# Editing a minibinder against a DtxR-type protein

The starting design is a 64-residue minibinder that lays two helices against its target, an HTH DtxR-type domain-containing protein from Thermoprotei (possibly a single domain of it).

Starting design: SIYSILKRFRRYFQEQIKKLYRRFKKGKITKKEYKRERKRLIIEFLKELLELVAILEEEEEEKQ

Target: MGVKVTKGERKYLTYLYEVEAYGGKRIGTTKIAKALNVSPPTAVEALQKLHNKGLVDFVKRKGVRLTGEGVRIVRRILRKHRILEILFFNSTRLPLEEICQCIEKIDVEIDDKLVDKIYVNLGMPKFCPHGKEIPQW

This is the structural model for those sequences.
């Protein structure tokens, strides 16, 4: 895997992916801070760290976008998240939103190989309980 | 299968959630404390399941 992503960094990466801030599209740090309900200095500090890791391209006054590596990492996180949603939603009968909130706290720490074995054991379903596709390589 | 293993843990987990809810209804903990502890129990359950799956994978690799 190489680059390690913290739980705190996860929310910046997934937000950037959700708003399609990659390729030619950038988004301002103030909008990111507002969306994530953090102070602008907190957002800038986190985004600079992600830039130093090669996961975002942060150019002052021009905004932020995911790098190609950042897109790849987010897709791995979302794949893990959505596979675990299937496992736990079907098995616990808890509200889906509660399950998703709990998975968000742990998915970055879970080994990709382990999740891939779970996926095969589940029969390689195409969609998560939210109707989202399971990212493929 | 993972589902068979999870069925046993689900029963244990459901009993822990019931105990927590009863403490809340008896007024021994606040609604805020109940929600926090409920989330903690869910996370703990998920981690225990993943630890079991990891052990089973390790055992499978040793056979190869």
């Amino acid at each position: 895997m190489g680059v390690k992503v913290t739980k705190g960094e996860r929310k910046y990466l997934t937000y950037l992916y959700e708003v399609e801030a990659y390729g030619g599209k950038r988004i301002g740090t103030t909008k990111i801070a507002k969306a994530l309900n953090v102070s602008p200095p907190t957002a800038v500090e986190a985004l600079q760290k992600l830039h130093n890791k090669g996961l975002v391209d942060f150019v002052k006054r021009k905004g932020v976008r995911l790098t190609g590596e950042g897109v790849r990492i987010v897709r791995r996180i979302l794949r893990k998240h959505r596979i675990l949603e299937i496992l736990f939603f079907n098995s616990t009968r808890l509200p889906l939103e509660e399950i998703c909130q709990c998975i968000e706290k742990i998915d970055v720490e879970i080994d990709d190989k382990l999740v891939d074995k779970i996926y095969v054991n589940l029969g390689m379903p195409k969609f998560c309980p939210h109707g989202k596709e399971i990212p493929q390589w | 299968s993972i589902y068979s293993i999870l069925k046993r843990f689900r029963r244990y987990f459901q009993e822990q959630i019931k105990k927590l809810y009863r403490r809340f209804k008896k007024g021994k903990i606040t609604k805020k404390e109940y929600k926090r502890e409920r989330k903690r129990l869910i996370i703990e359950f998920l981690k225990e399941l993943l630890e079991l799956v990891a052990i089973l994978e390790e055992e499978e690799e040793e056979k190869q």

The binder's second helix supplies most of the interface. Its Ile42, Leu46, Leu49 and Leu50 cover a nonpolar target surface that includes Phe88, Leu94, Cys102, Ile106 and Ile110, while its Arg38 forms a salt bridge with target Glu98. From the first helix, Arg10 and Phe13 reach target Ser91 and Leu94. Every structure and binding outcome here is computed, not measured.

## 1. Positions 38, 39 and 54

Assume we change the binder's arginine 38 to glutamine, lysine 39 to glutamine and alanine 54 to leucine. Is binding predicted to drop?

Result: Yes, it is predicted to drop. In the starting design, Arg38 pairs with target Glu98, Lys39 hydrogen-bonds to target Gln101, and Ala54 grazes target Leu114. The mutant cannot be placed reliably, so its contacts are unknown, but losing the charge opposite Glu98 is a plausible cost.

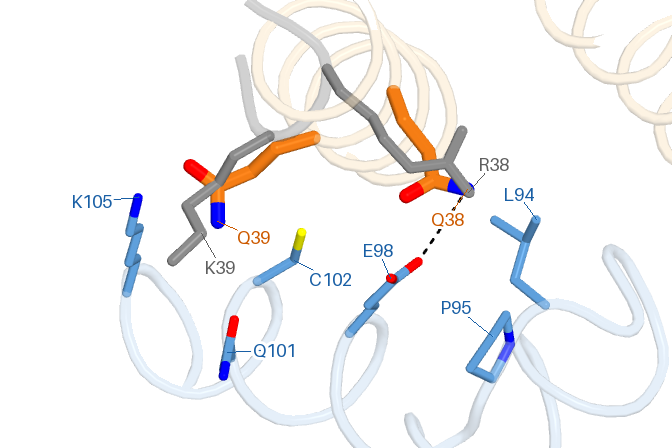
Lysine 39 and arginine 38, each to glutamine, near target Glu98 and Gln101, with old side chains gray, new ones orange and target residues blue. In every panel, a dashed line is a polar contact in that particular model; the text counts only contacts that most of the models share.

## 2. Positions 2 and 57

Our budget covers only predicted improvements. Does isoleucine 2 to arginine with glutamate 57 to arginine qualify?

Result: It doesn't; predicted binding is about flat. Position 2 loses its contact with target Asn121, while position 57 leaves target Lys117 to hydrogen-bond with that same asparagine. Loss and gain may cancel.

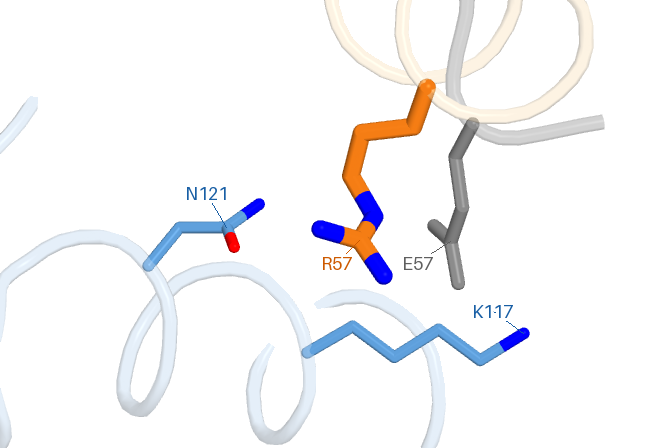
Glutamate 57 to arginine beside target Lys117 and Asn121, with the old binder overlaid on the new pose.

## 3. Positions 42 and 45

Rank isoleucine 42 to lysine plus phenylalanine 45 to tryptophan against the running best, still the starting design. Which is predicted to bind more strongly?

Result: The running best, by a wide predicted margin. Its Ile42 rests against target Leu94, Glu98 and Cys102, and its Phe45 against target Thr92. The mutant finds no dependable placement, perhaps because lysine buries a charge or tryptophan needs too much room.

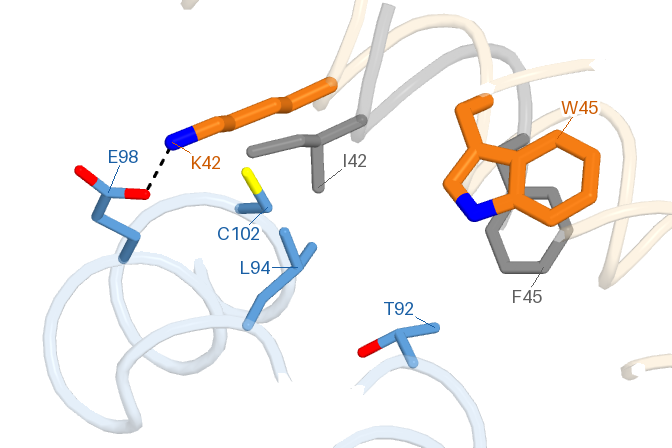
Isoleucine 42 to lysine and phenylalanine 45 to tryptophan, with target Thr92, Leu94, Glu98 and Cys102.

## 4. Positions 6, 10 and 57

Is the mutant with leucine 6 to methionine, arginine 10 to tyrosine and glutamate 57 to phenylalanine a stronger predicted binder than the running best?

Result: Yes, it is predicted to be far stronger, and it becomes the running best. Met6 settles against target Leu87 and Ser91, where leucine only brushes Leu87. Tyr10 lies along the target loop at Thr92 and Arg93, trading arginine's hydrogen bond to the Ser91 backbone for one to the Arg93 backbone. Phe57 keeps the contact with target Lys117 and adds Leu114, Ile118 and Asn121. All three edits plausibly bury more surface, and none can be credited alone.

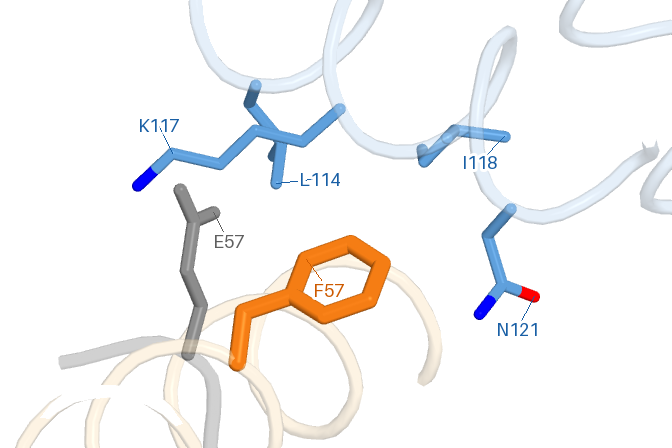
Glutamate 57 to phenylalanine among target Leu114, Lys117, Ile118 and Asn121, with the old binder overlaid on the new pose.

## 5. Positions 6 and 38

Does methionine 6 to glutamine with arginine 38 to histidine reduce predicted binding?

Result: Yes, predicted binding falls. Histidine, shorter and mostly neutral, gives up the salt bridge and scarcely reaches target Glu98. Gln6 hydrogen-bonds to the backbone of target Leu87, but binder Tyr10 loses its bond to target Arg93. The new contacts apparently cannot repay the losses.

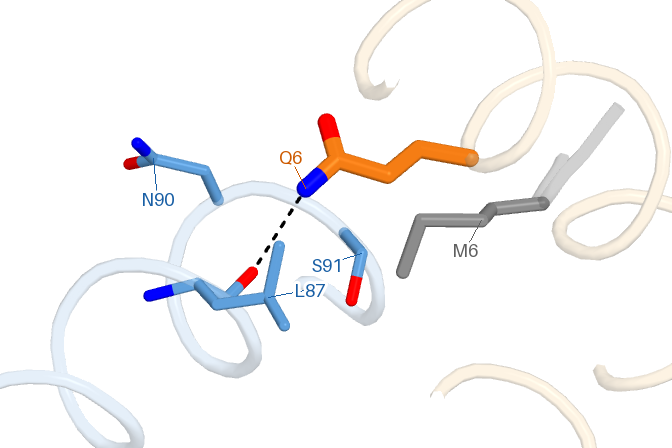
Methionine 6 to glutamine beside target Leu87, Asn90 and Ser91.

## 6. Positions 3 and 38

If we change tyrosine 3 to phenylalanine and arginine 38 to aspartate, should we expect the binder to improve?

Result: No, expect a steep decline. In the running best, Tyr3 touches target Asn90 and Ser91, and Arg38 pairs with target Glu98. The mutant has no trustworthy pose. Repulsion between aspartate and Glu98 is a likely cause, though removing the tyrosine hydroxyl may also matter.

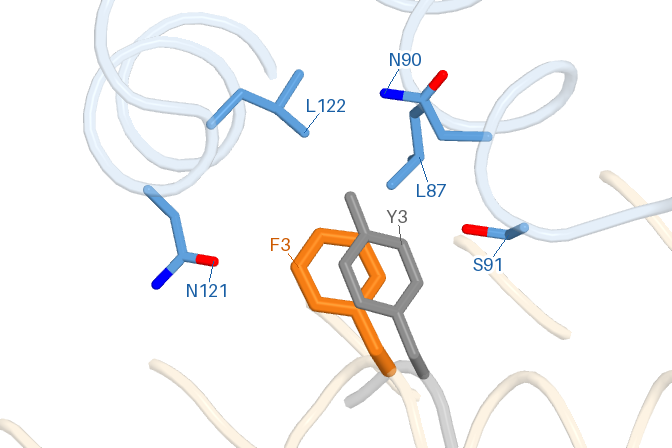
Tyrosine 3 to phenylalanine near target Leu87, Asn90 and Ser91.

## 7. Positions 13 and 46

Assume we change phenylalanine 13 to lysine and leucine 46 to asparagine. Is binding predicted to drop?

Result: Yes, it is predicted to drop sharply. Phe13 and Leu46 cover target Leu94 and Phe88, respectively, and the mutant cannot be positioned with confidence. Polar side chains probably gain too little from these oily partners to justify shedding their water.

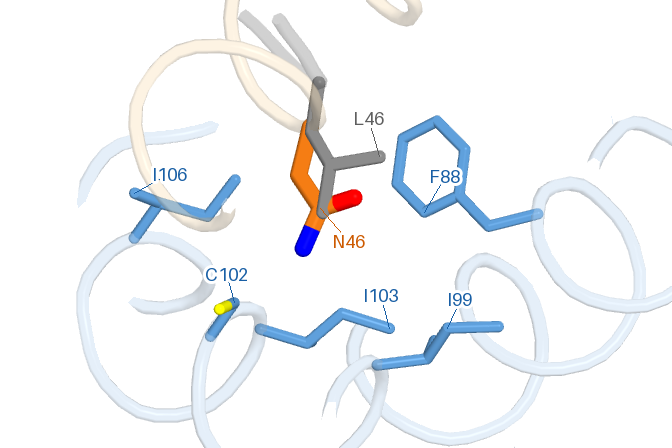
Leucine 46 to asparagine near target Phe88 and Ile106, with the mutant overlaid on the earlier pose.

## 8. Positions 46, 47 and 61

We can afford only mutants expected to bind better. Does one with leucine 46 to tyrosine, lysine 47 to histidine and glutamate 61 to arginine qualify?

Result: It doesn't; predicted binding falls a long way. Before the edits, Leu46 meets target Phe88, Lys47 meets target Ile106, and Glu61 forms a salt bridge with target Lys117. Afterward, no reliable pose emerges. Tyrosine may push a bulky ring and hydroxyl into a nonpolar site, and arginine may repel Lys117.

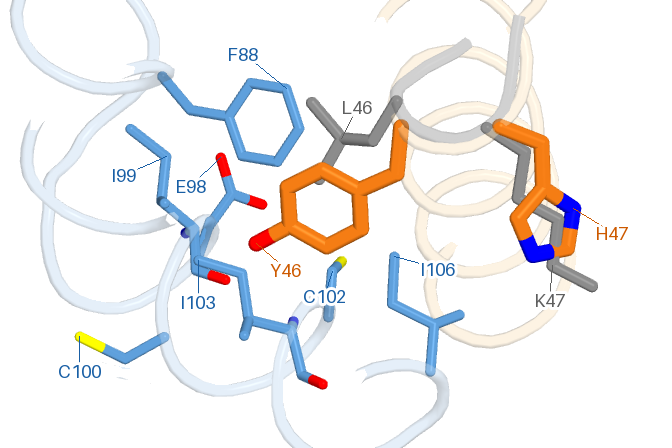
Leucine 46 to tyrosine and lysine 47 to histidine near target Phe88, Cys102 and Ile106, with the mutant overlaid on the earlier pose.

## 9. Positions 39 and 46

Rank lysine 39 to glutamine plus leucine 46 to methionine against the running best. Which is modelled as the stronger binder?

Result: The mutant is predicted to be stronger, and both edits carry forward. Where leucine contacts target Phe88, flexible Met46 also reaches Ile99, Cys102, Ile103 and Ile106, apparently filling a nonpolar pocket. Gln39 rests against target Lys105, removing a close approach of like charges. Glutamine 39 also appears in mutant 1, which suggests that the decline there comes from its companion edits.

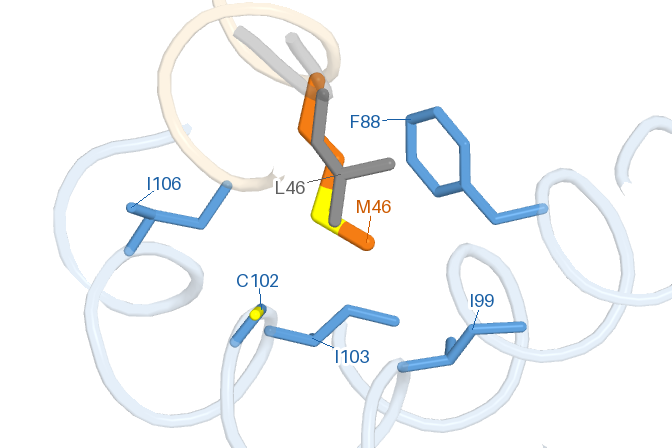
Leucine 46 to methionine among target Phe88, Ile99, Cys102, Ile103 and Ile106.

## 10. Positions 2, 45 and 50

Is the mutant with isoleucine 2 to valine, phenylalanine 45 to methionine and leucine 50 to tyrosine predicted to bind more strongly than the running best?

Result: No, it is predicted to be weaker. Val2 only skims target Asn121, and Met45 loses the ring's packing against target Phe88 and Thr92. Tyr50 gains target Leu114, Ile118 and a hydrogen bond to the Asp111 backbone, but leaves Leu84 and Phe88. Uncovering Phe88 may be the main cost, although binder Lys47 also loses a salt bridge to target Glu109.

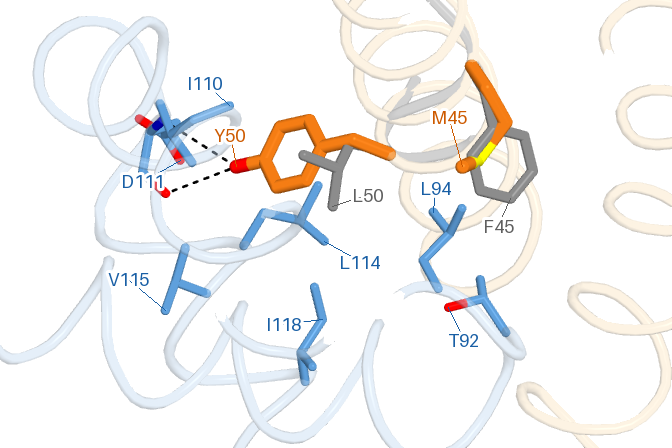
Leucine 50 to tyrosine and phenylalanine 45 to methionine, with target Thr92, Ile110, Asp111 and Leu114.

## 11. Positions 13 and 49

Does phenylalanine 13 to valine with leucine 49 to phenylalanine reduce predicted binding?

Result: No, predicted binding rises, and this mutant becomes the running best. Val13 lets go of target Leu94, but binder Tyr10 picks up that contact. Phe49 meets target Phe88 just as leucine does, possibly with a better fit between aromatic rings. The contacts alone do not clearly explain the gain.

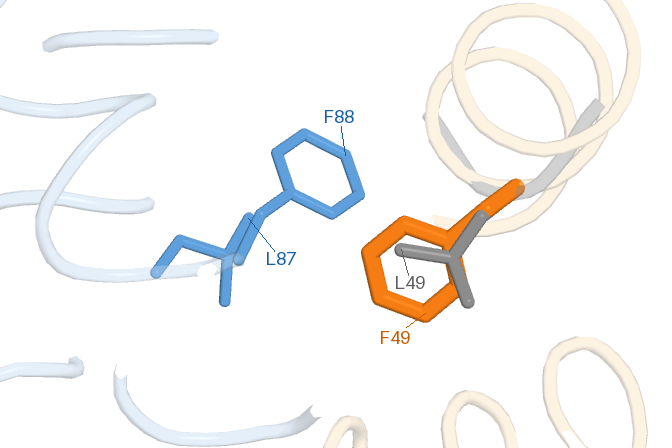
Leucine 49 to phenylalanine beside target Leu87 and Phe88.

## 12. Positions 25 and 46

If we change lysine 25 to arginine and methionine 46 to leucine, should we expect improvement?

Result: No, expect a decline. Leu46 keeps target Phe88 and Ile106 but loses Ile99, Cys102 and Ile103, and binder Phe45 also slips off Phe88. Position 25 makes no lasting contact in either form, so the likely cause is that branched leucine lacks methionine's reach.

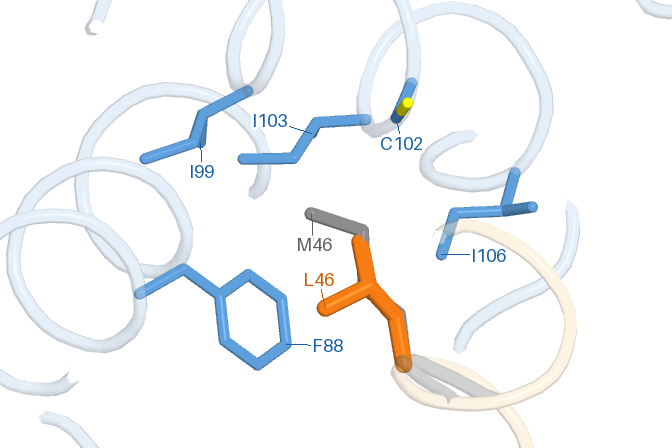
Methionine 46 to leucine among target Phe88, Ile99, Cys102, Ile103 and Ile106.

## 13. Positions 57 and 61

Assume we change phenylalanine 57 to tryptophan and glutamate 61 to glutamine. Is binding predicted to drop?

Result: No, it is predicted to stay about level, and the running best is kept. Trp57 retains target Leu114 and Lys117 and adds Ile118, while Gln61 replaces the salt bridge to Lys117 with a hydrogen bond. Either both edits are tolerated or their effects offset.

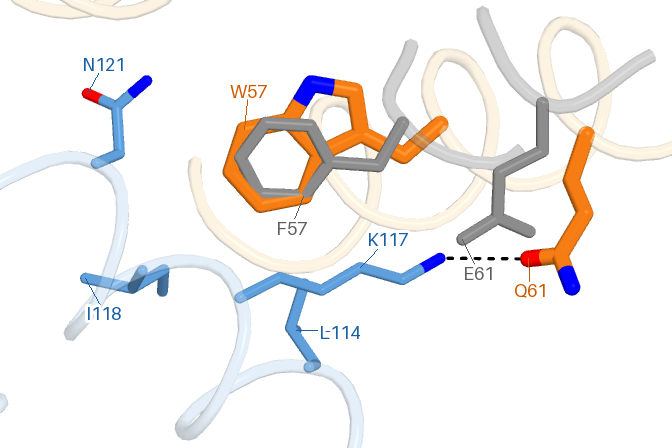
Phenylalanine 57 to tryptophan and glutamate 61 to glutamine, with target Leu114, Lys117 and Ile118.

## 14. Positions 6, 42 and 46

Only predicted gains fit our budget. Does a mutant with methionine 6 to threonine, isoleucine 42 to arginine and methionine 46 to valine qualify?

Result: It doesn't; predicted binding is far lower. Short Val46 loses target Ile99, Cys102 and Ile103, and Thr6 loses target Leu87. Arg42 leaves target Cys102 and forms a salt bridge with Glu98, while binder Arg38 loses its own. The mutant seems to sacrifice nonpolar packing merely to relocate a charge pair.

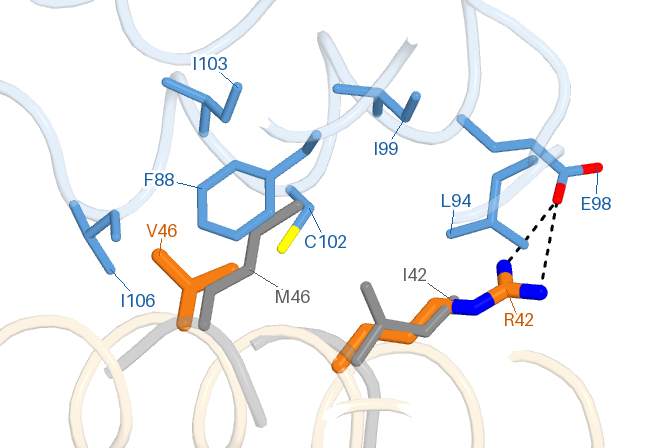
Methionine 46 to valine and isoleucine 42 to arginine, with target Phe88, Leu94, Glu98 and Cys102.

## 15. Positions 39, 50 and 61

Rank the combination of glutamine 39 to arginine, leucine 50 to phenylalanine and glutamate 61 to tyrosine against the running best. Which has stronger predicted binding?

Result: The running best is predicted to bind more strongly. Phe50 keeps leucine's partners and adds target Ile106, Leu114 and Ile118. However, Arg39 brings positive charge back beside target Lys105, despite hydrogen-bonding to Gln101, and Tyr61 abandons the salt bridge to target Lys117. These electrostatic costs may outweigh the broader packing.

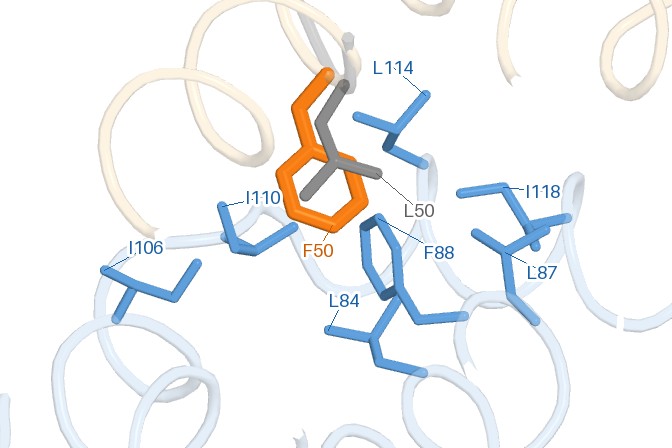
Leucine 50 to phenylalanine among target Leu84, Phe88, Ile110 and Leu114.

## 16. Positions 6 and 61

Is the mutant with methionine 6 to phenylalanine and glutamate 61 to alanine a stronger predicted binder than the running best?

Result: No, it is computed to be weaker. Phe6 keeps target Ser91 but shifts from Leu87 and Phe88 to Thr92, and Ala61 cannot pair with target Lys117. Either loss could account for the decline.

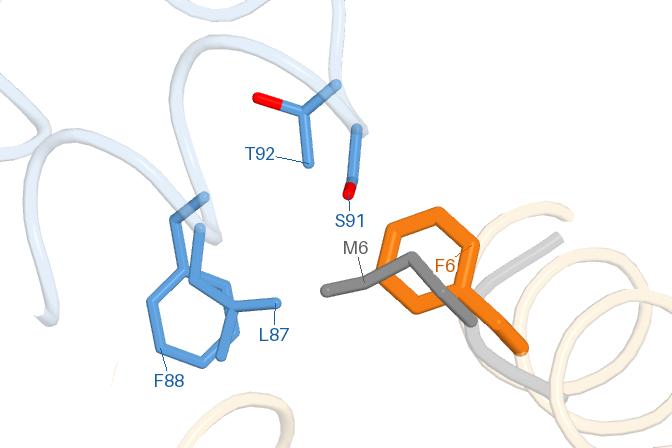
Methionine 6 to phenylalanine beside target Leu87, Phe88, Ser91 and Thr92.

## 17. Positions 6 and 46

Does methionine 6 to glutamine with methionine 46 to phenylalanine reduce predicted binding?

Result: Yes, predicted binding goes down. Gln6 hydrogen-bonds to target Ser91 but gives up Leu87 and Phe88. Phe46 keeps all of methionine's partners and adds target Leu94. Lost packing at position 6 is the more visible explanation, though the rigid ring at 46 might also fit less comfortably.

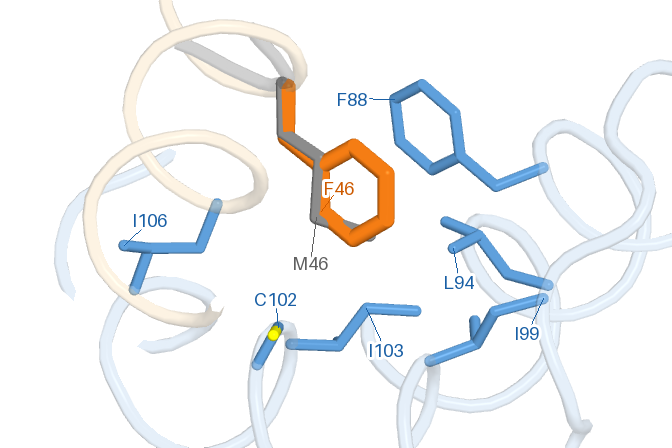
Methionine 46 to phenylalanine among target Phe88, Leu94, Ile99, Cys102, Ile103 and Ile106.

## The best design and what the target favors

Mutant 11 is the overall best, with a confidently modelled interface and far stronger predicted binding than the start. It carries Met6, Tyr10 and Phe57 from mutant 4, Gln39 and Met46 from mutant 9, and its own Val13 and Phe49.

Final design: SIYSIMKRFYRYVQEQIKKLYRRFKKGKITKKEYKRERQRLIIEFMKEFLELVAILFEEEEEKQ

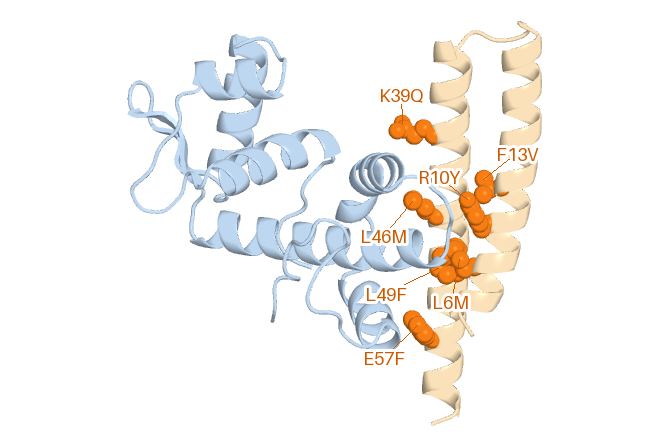
The final complex, with the target pale blue, the binder pale orange and side chains that differ from the start as orange spheres.

The predictions favor a nonpolar core around target Phe88 and the neighboring pocket. On the binder, this means long, flexible methionine at 46, surrounded by Ile42, Phe45, Phe49 and Leu50. They also favor methionine at 6 against target Leu87 and Phe88, tyrosine at 10 along the loop at target Arg93, and an aromatic ring at 57 over target Leu114 and Lys117.

At the rim, they favor compatible charges: arginine at 38 for target Glu98, neutral glutamine at 39 beside target Lys105, and glutamate, or perhaps glutamine, at 61 for target Lys117. Because the edits come in groups, each preference is an inference. Taken together, the predictions advise against polar or short side chains in the core, like charges facing each other at the rim, and new hydrogen bonds that come at the cost of nonpolar packing.